# Designing a nanobody against a LAMTOR3 homolog

The target is ragulator complex protein LAMTOR3 homolog isoform X1, from Gordionus sp. m RMFG-2023.

Target sequence: MELENILKSFVTNHKNLHAIIYHDKEGIIILKAFDQAITENIITIDFLNIFNLSTHQINKIGMGDIKKLLITLKNYQIIQFNKDKVILTAIISKNSNMGFFLNLDEELNELSSLLQSFV

The site is mostly helical. One side is formed by the target's first two residues, M1 and E2, and the helix that carries L3, N5, I6, S9 and F10. The other is a helical stretch near the C terminus, with E107, L108, E110, L111, S113, L114, L115, S117 and F118. The strand residues I30 and L31 complete the surface.

The binder is a nanobody (VHH) of 126 residues, numbered sequentially along the chain and not by an antibody scheme.

Starting sequence: QVQLQESGGGLVAAGGSLRLSCAASGNISGISLFGWYRQAPGKERELVASIFSKTITDYADSVKGRFTISRDNAKNTVYLAMASLKPEDTAVYYCAAADRDSITSLDLPEEDYAYWGQGTQVTVSS

A model of the two together, with the target as the first chain:
């Protein structure tokens, strides 16, 4: 509850950021926050698991781990950040410059480190 | 191994302002979470404001818009700026801190704060 409220404050303080979801590699949610622009029903385990599925295919090439996965959809832009045991998924406005968010995870490094211990 | 010392409390008239300070010392490199708690006479201790990392803050509904928590990492000091003070803000105010090892729940209950100051009295006269 308290960390969730801290994460909600983070979301509301960033223009065009609509959700932050921390989850494991299988898409099981650890912590989430979203604003009024997002309904919870779009945040599904299948959606969050895209990072793991993509990583499995990329690992067949032998070129190392995916660091970030950027997805542009009709109504949203998505970034999934590899934070080792946890994945940080950000949902962003479709009209926003994705470049403003490419290093968003650095602002949350201490939280990402803490959440490793819950997985 | 972490010590917290509050200062800045005192008597202030209703509508006034006050800034509390919490100086942190010892092995503070692992401290991710600071909180200000308060305890009024005859009441349970309650969380007033928290700051995670350097910039991520949260507040009790009763103080939103009036109180501001901040952190000066160069001075290892956490502040609580209190404005528009009311008589019901009268309490002993405690600085508290948690490192990663003391945090056991995502709810961040009071028990997860391993380090506490001695408290500073704030009295708001009507």
């Amino acid at each position: 509850m308290e960390l969730e409220n801290i994460l909600k404050s983070f979301v509301t303080n960033h223009k065009n950021l609509h959700a932050i979801i921390y989850h494991d590699k299988e898409g099981i949610i650890i912590l989430k926050a979203f604003d009024q622009a997002i309904t919870e029903n779009i945040i599904t385990i299948d959606f969050l698991n895209i990072f793991n599925l993509s990583t499995h295919q990329i690992n067949k090439i032998g070129m190392g781990d995916i660091k970030k996965l950027l997805i542009t959809l009709k109504n949203y832009q998505i970034i999934q950040f590899n934070k080792d045991k946890v994945i940080l998924t950000a949902i962003i406005s479709k009209n926003s410059n994705m470049g403003f968010f490419l290093n968003l995870d650095e602002e949350l490094n201490e939280l990402s480190s803490l959440l490793q211990s819950f997985v | 191994q972490v010590q917290l010392q509050e200062s800045g409390g005192g008597l202030v008239a209703a509508g006034g302002s006050l800034r509390l300070s919490c100086a942190a010392s010892g092995n503070i490199s692992g401290i991710s979470l600071f909180g200000w708690y308060r305890q009024a006479p005859g009441k349970e201790r309650e969380l007033v404001a928290s700051i995670f990392s350097k910039t991520i803050t949260d507040y009790a509904d009763s103080v939103k818009g009036r109180f501001t928590i901040s952190r000066d990492n160069a001075k290892n000091t956490v502040y609580l700026a209190m404005a528009s003070l009311k008589p019901e803000d009268t309490a002993v105010y405690y600085c508290a801190a948690a490192d990663r090892d003391s945090i056991t729940s995502l709810d961040l209950p009071e028990e997860d704060y391993a380090y506490w100051g001695q408290g500073t009295q704030v009295t708001v006269s009507s």

All structures here are computed, and every statement about binding is a prediction drawn from a modeled interface, with nothing measured. Each mutant is made from the best design so far, called the template, and compared with it.

## CDR2 and CDR3 across the site

For F52M and S53H in CDR2 together with S105Y in CDR3, the predicted outcome is a loss of affinity. In the template, the ring of binder F52 lies against target L3, I6, E110, L111 and L114, bridging the two sides of the site. Binder S53 forms a hydrogen bond with target E110, while S105 only grazes target F118. The mutant cannot be placed reliably, so its contacts are unknown and no single substitution can be blamed.

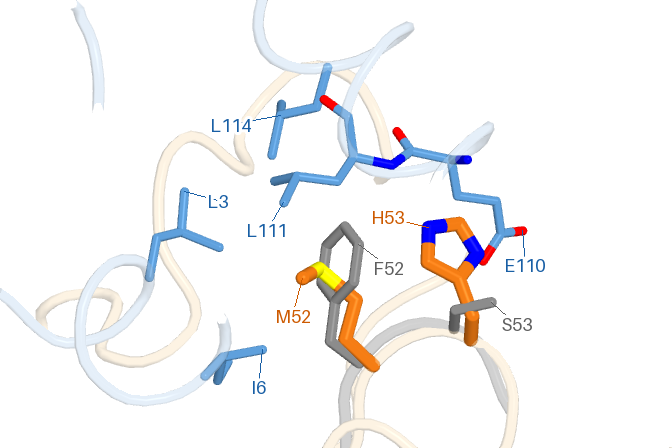
F52M and S53H, with the mutant laid onto the template's pose, showing old side chains in gray, new ones in orange, and target L3, I6, E110, L111 and L114 in blue. These views use one predicted model apiece and draw its polar contacts as dashes; a bond that most other predictions lack is treated as absent in the text.

With F52Y, S53I and L106E included, the binder is expected to underperform the template. Binder L106, in CDR3, makes a backbone-to-backbone hydrogen bond with target L3 and rests against target I30 and F118. Glutamate would bring a charge into that nonpolar patch, tyrosine would add a hydroxyl among leucines, and isoleucine lacks the hydroxyl of S53. Any of these could hurt, but the model gives no dependable arrangement to check. The starting design remains the template.

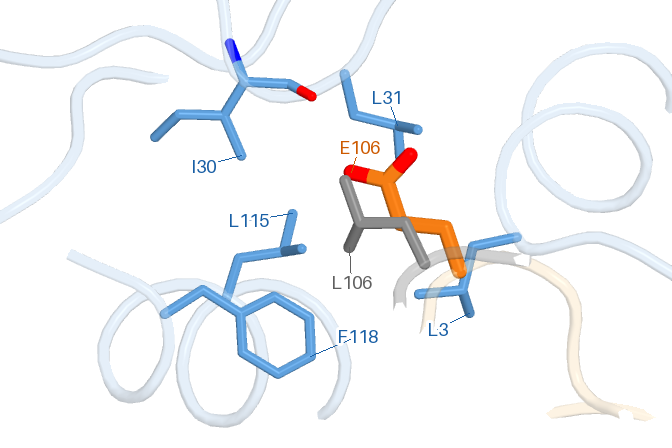
Binder substitution L106E, with target L3, I30, L31, L115 and F118.

## CDR1 and CDR2 along the helices

When I56L is introduced into CDR2, predicted binding improves. The isoleucine touches target I6 and F10. Leucine keeps both contacts and also reaches the target's L108, while binder S32 gains a hydrogen bond to target E110. Leucine has the same size as isoleucine but branches farther from the backbone, which probably suits this nonpolar surface better. I56L is carried forward.

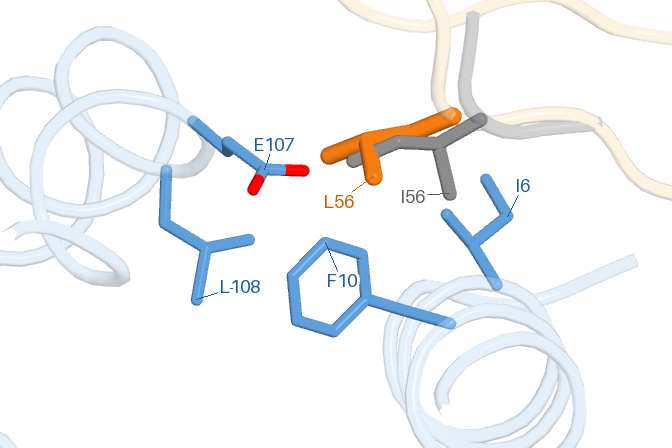
Binder substitution I56L, with target I6, F10, E107 and L108.

S53G makes the nanobody bind about as well as the template in the model. Glycine gives up the hydrogen bond to target E110 and hardly meets that residue, and the bond from binder S32 to E110 also disappears. These bonds seem to add little, perhaps because water serves the glutamate about as well as a serine does. The template keeps S53.

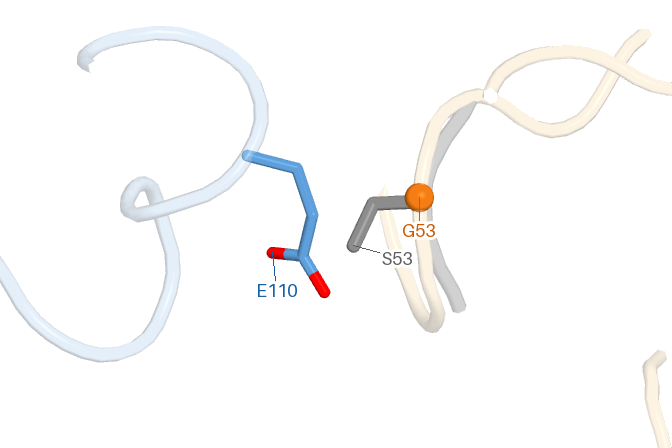
Binder substitution S53G beside target E110.

The short version for S32L, in CDR1, is that better binding is predicted. Serine both touches target E110 and forms a hydrogen bond with it, whereas leucine keeps only the contact. A larger nonpolar side chain may cover the carbon portion of the glutamate more fully, although the contacts alone do not establish the reason. S32L joins I56L in the template.

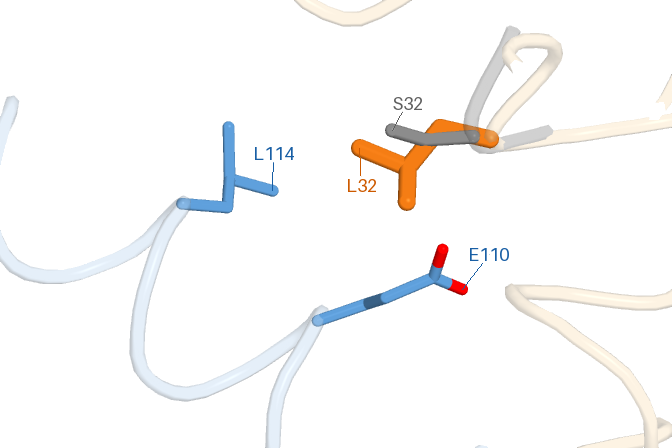
Binder substitution S32L, with target E110 and L114.

## The nonpolar center

For F52L, the predicted outcome is lower affinity. Where phenylalanine spans target L3, I6, E110, L111 and L114, leucine meets only L111. Nonpolar character is apparently not enough at this position, since the smaller, branched side chain cannot cover the surface that the flat ring does. F52 stays.

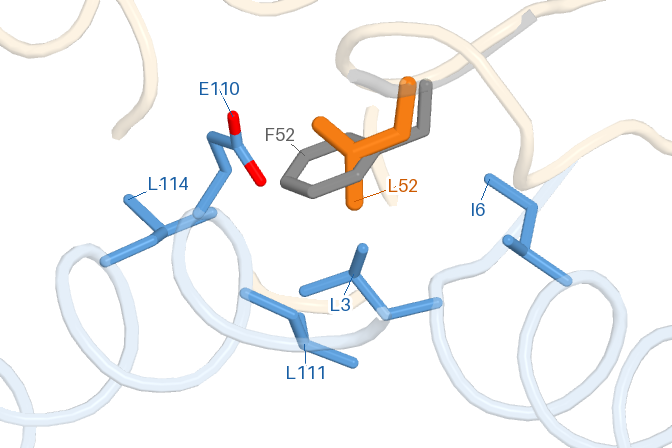
Binder substitution F52L among target L3, I6, E110, L111 and L114.

As long as it carries F52R, R100Y and L106M, the binder is predicted to fall far short of the template. Binder R100, in CDR3, normally forms hydrogen bonds with the backbone and side chain of target S113 and lies along S113 and L114. Binder L106 sits against target L3 and F118 in this template. No trustworthy placement emerges for the mutant. A charge in the nonpolar setting of F52 and the loss of the R100 bonds are both plausible causes, but the three substitutions are not separated here, and none is kept.

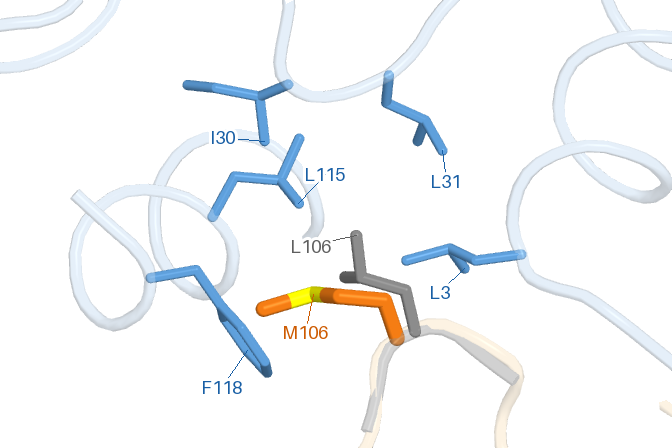
Binder substitution L106M, with the mutant laid onto the template's pose near target L3, I30, L31, L115 and F118.

When F52W enters the template, modeled binding declines sharply. Tryptophan retains target L3, E110, L111 and L114 but loses I6, and the neighboring binder S53 loses both its hydrogen bond and its contact with E110. The larger ring system probably forces CDR2 to sit differently. With leucine also unfavorable, the position appears sensitive to size and shape in both directions, and phenylalanine is retained.

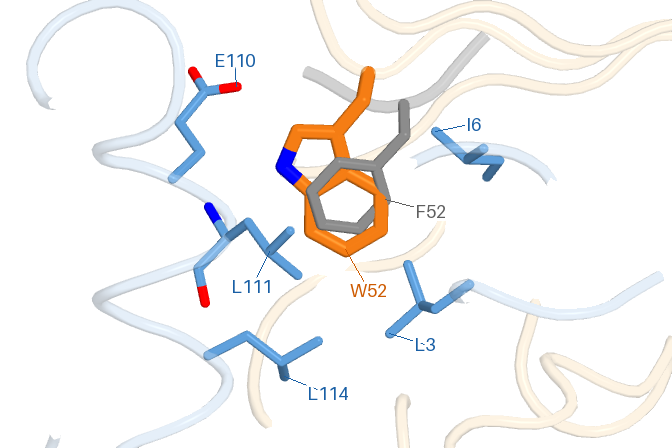
Binder substitution F52W among target L3, I6, E110, L111 and L114.

## The rim of the site, near E2 and E110

L108D, in the binder's CDR3, leaves predicted binding essentially unchanged. The leucine touches target E2 and L3, while aspartate makes no lasting contact. Elsewhere, binder L47 gains contact with target E2, and binder L106 with target M1 and L115. In exchange, binder L32 loses its contact with target E110, R100 no longer lies closely against target S113, and T57 loses its backbone hydrogen bond to target S9. These shifts may cancel out. The substitution is not adopted.

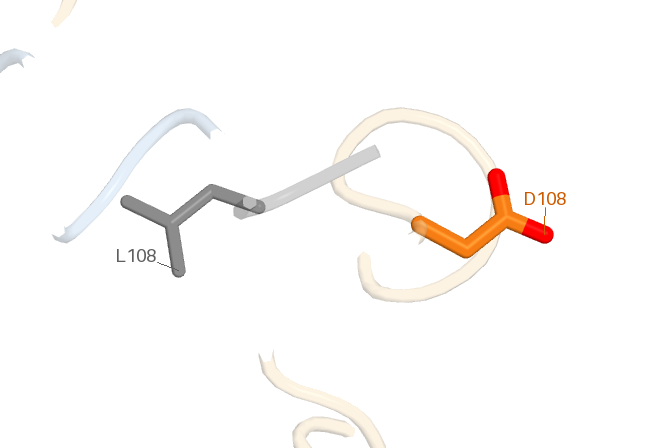
Binder substitution L108D, with the old binder laid onto the new pose and no target residue near enough to draw.

In short, S50K in CDR2 is expected to weaken binding. In the current template the serine only brushes target I6, whereas lysine forms a salt bridge with target E2. That new contact does not explain the result. One possibility is that confining a long, charged side chain and stripping its water costs more than the ion pair returns. S50 stays.

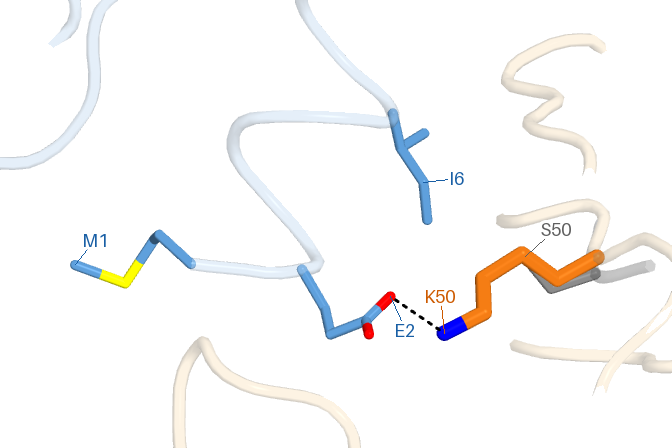
Binder substitution S50K, with target M1, E2 and I6.

For S53R, the prediction is a large loss of affinity. Arginine still touches target E110, but the hydrogen bond is gone and no salt bridge replaces it, despite the opposite charges. Binder D58 also loses contact with target I6. Because glycine sheds the same hydrogen bond at no clear cost, bulk is the likelier problem. The template is unchanged.

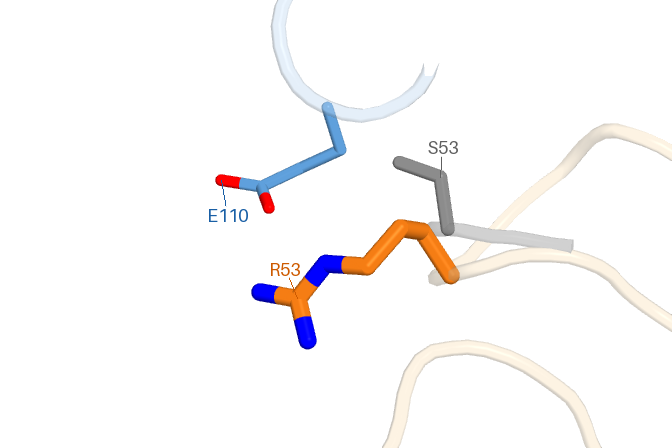
Binder substitution S53R beside target E110.

With S29R, D58N and S105G included, the binder is predicted to track the template closely. Position 29, in CDR1, has no stable target contact as either serine or arginine. In CDR2, N58 meets target N5 and I6 just as the similarly shaped aspartate does. In CDR3, G105 skims target L3 and F118, where serine skims F118 alone. The interface changes little, and the set is not carried forward.

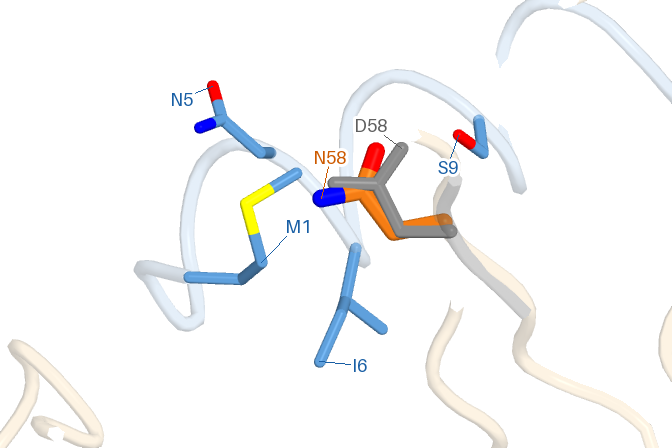
Binder substitution D58N, with target M1, N5, I6 and S9.

When S53Y is introduced, predicted binding drops steeply. The serine fits closely enough against target E110 to form a hydrogen bond, but with tyrosine the model finds no convincing position for the binder. Taken with the glycine and arginine mutants, this suggests that there is room here only for a small residue. S53 is retained.

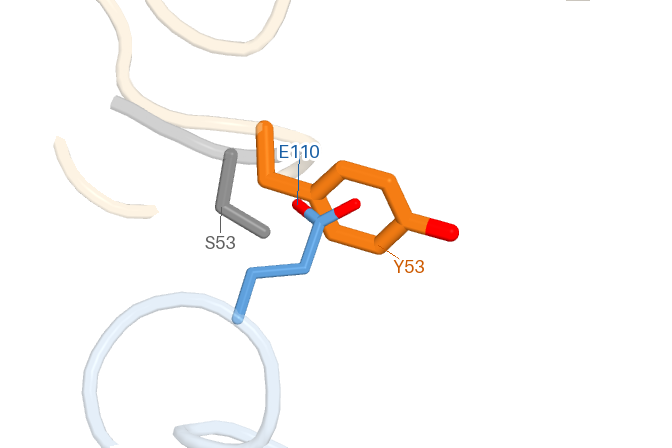
Binder substitution S53Y, with the mutant laid onto the template's pose beside target E110.

## From the target's N terminus to its C-terminal helix

Together, the CDR3 substitutions T104K, S105G and L108I make the nanobody bind better in the model. Binder L108 touches target E2 and L3, while I108 keeps L3 and forms a backbone-to-backbone hydrogen bond with target M1. Binder L33 gains contact with M1 as well. Like the residues they replace, K104 and G105 make only glancing contact, both with target F118 and G105 also with L3.

Closer engagement of the target's N terminus is a reasonable explanation. Isoleucine favors an extended backbone, and glycine may give the loop freedom to adjust, but no mutant isolates the cause. All three substitutions enter the template.

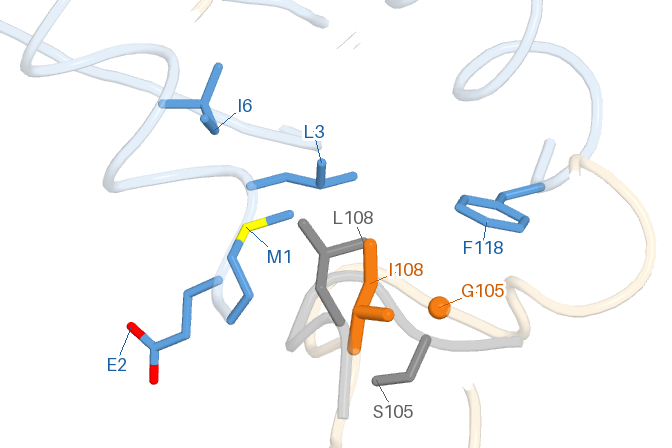
Binder substitutions L108I and S105G, with target M1, E2, L3, I6 and F118.

The short version for S53G on this new template is no expected change in binding. Once more, serine's hydrogen bond and close contact with target E110 give way to a faint touch. The same result in two backgrounds supports the idea that small size matters more here than the hydroxyl. The template keeps serine.

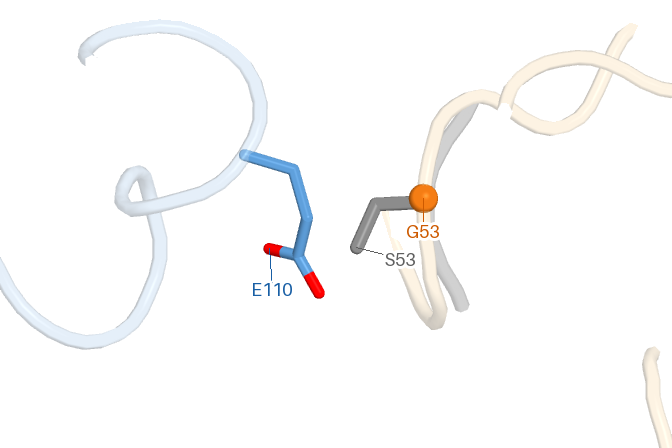
Binder substitution S53G in the updated template, beside target E110.

For R100S, the computed outcome is a loss of affinity. Arginine bonds to both the backbone and the side chain of target S113 and rests along S113 and L114, while serine holds no steady contact. Serine can form hydrogen bonds too, but it is presumably too short to reach this helix. R100 stays.

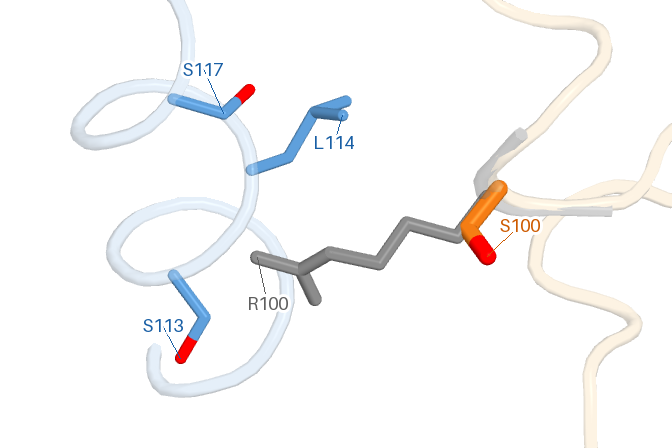
Binder substitution R100S, with target S113, L114 and S117.

As long as G105S, L106P and D107Y are present in CDR3, the binder is expected to do worse than the template. Tyrosine removes the close approach of like charges between binder D107 and target E2, and it touches target M1. Proline keeps the backbone bond to target L3 and the contact with F118, but leans on L3 in place of I30. S105 only grazes target F118.

Meanwhile, binder I108 loses its backbone bond to target M1, and binder L33 loses its M1 contact. A stiffer loop or a bulky tyrosine may disturb that arrangement enough to outweigh any relief of repulsion. None of the three is kept.

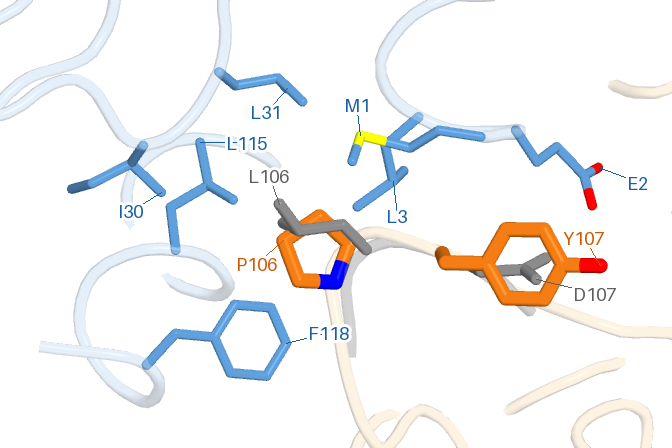
Binder substitutions L106P and D107Y, with target M1, E2, L3, I30, L31, L115 and F118.

When F52L, R100P and L106Y are introduced together, predicted binding falls a long way. Of the target residues that F52 covers, leucine now meets only I6, and proline loses all of the arginine's contacts with target S113 and L114. Binder Y106 preserves the backbone bond to target L3 and the contacts with I30 and F118, and adds L115. The earlier single mutants make positions 52 and 100 the likely sources of the loss, while the effect of tyrosine alone remains unknown. The template stands.

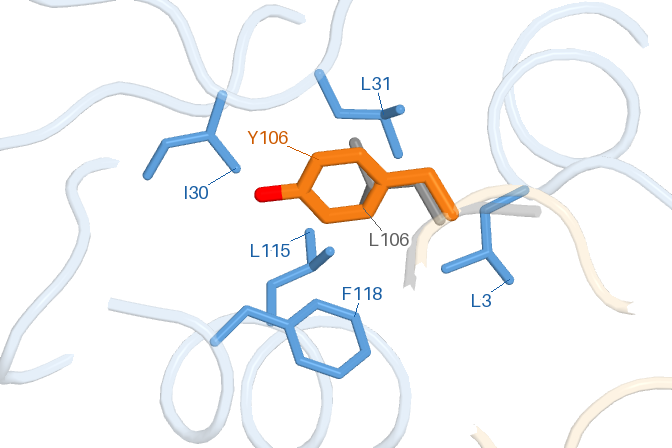
Binder substitution L106Y, with target L3, I30, L31, L115 and F118.

## The interface as a whole

The best design carries S32L, I56L, T104K, S105G and L108I. It is predicted to bind far better than the starting nanobody, and its interface is modeled with confidence.

Final sequence: QVQLQESGGGLVAAGGSLRLSCAASGNISGILLFGWYRQAPGKERELVASIFSKTLTDYADSVKGRFTISRDNAKNTVYLAMASLKPEDTAVYYCAAADRDSIKGLDIPEEDYAYWGQGTQVTVSS

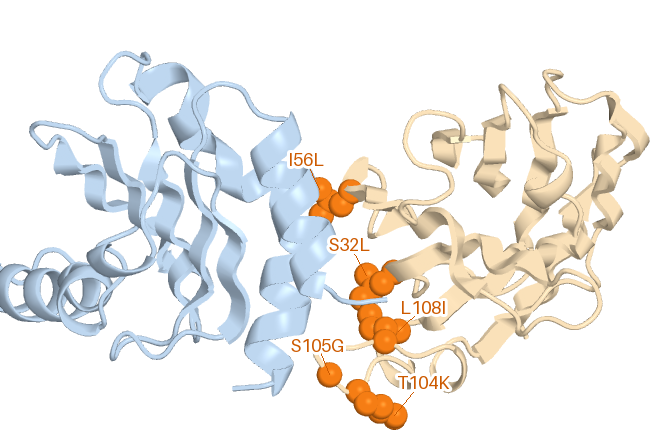
The whole final complex, with the target in pale blue, the binder in pale orange, and side chains that differ from the start as orange spheres.

The predictions favor a binder with closely fitted nonpolar side chains across the target's helices. Phenylalanine at binder position 52 bridges the two sides of the site, leucine at 56 reaches target I6, F10 and L108, and leucine at 32 lies against target E110 and L114 in the final model. Position 53 should stay small, as serine or glycine. Among the polar contacts, the best supported are those of arginine at 100, which has the length to bond with target S113.

In CDR3, the favored design pairs the backbone of L106 with target L3 and that of I108 with target M1, while the L106 side chain covers target I30 and F118. Side-chain preferences are less certain here, because position 106 changes only alongside others and I108 arrives with K104 and G105.

The predictions argue against a smaller or larger side chain at binder position 52, bulk at 53, a short residue at 100 and lysine at 50. They also give no reason to add positive charge simply because a target glutamate is near: beside both E2 and E110, doing so weakens modeled binding.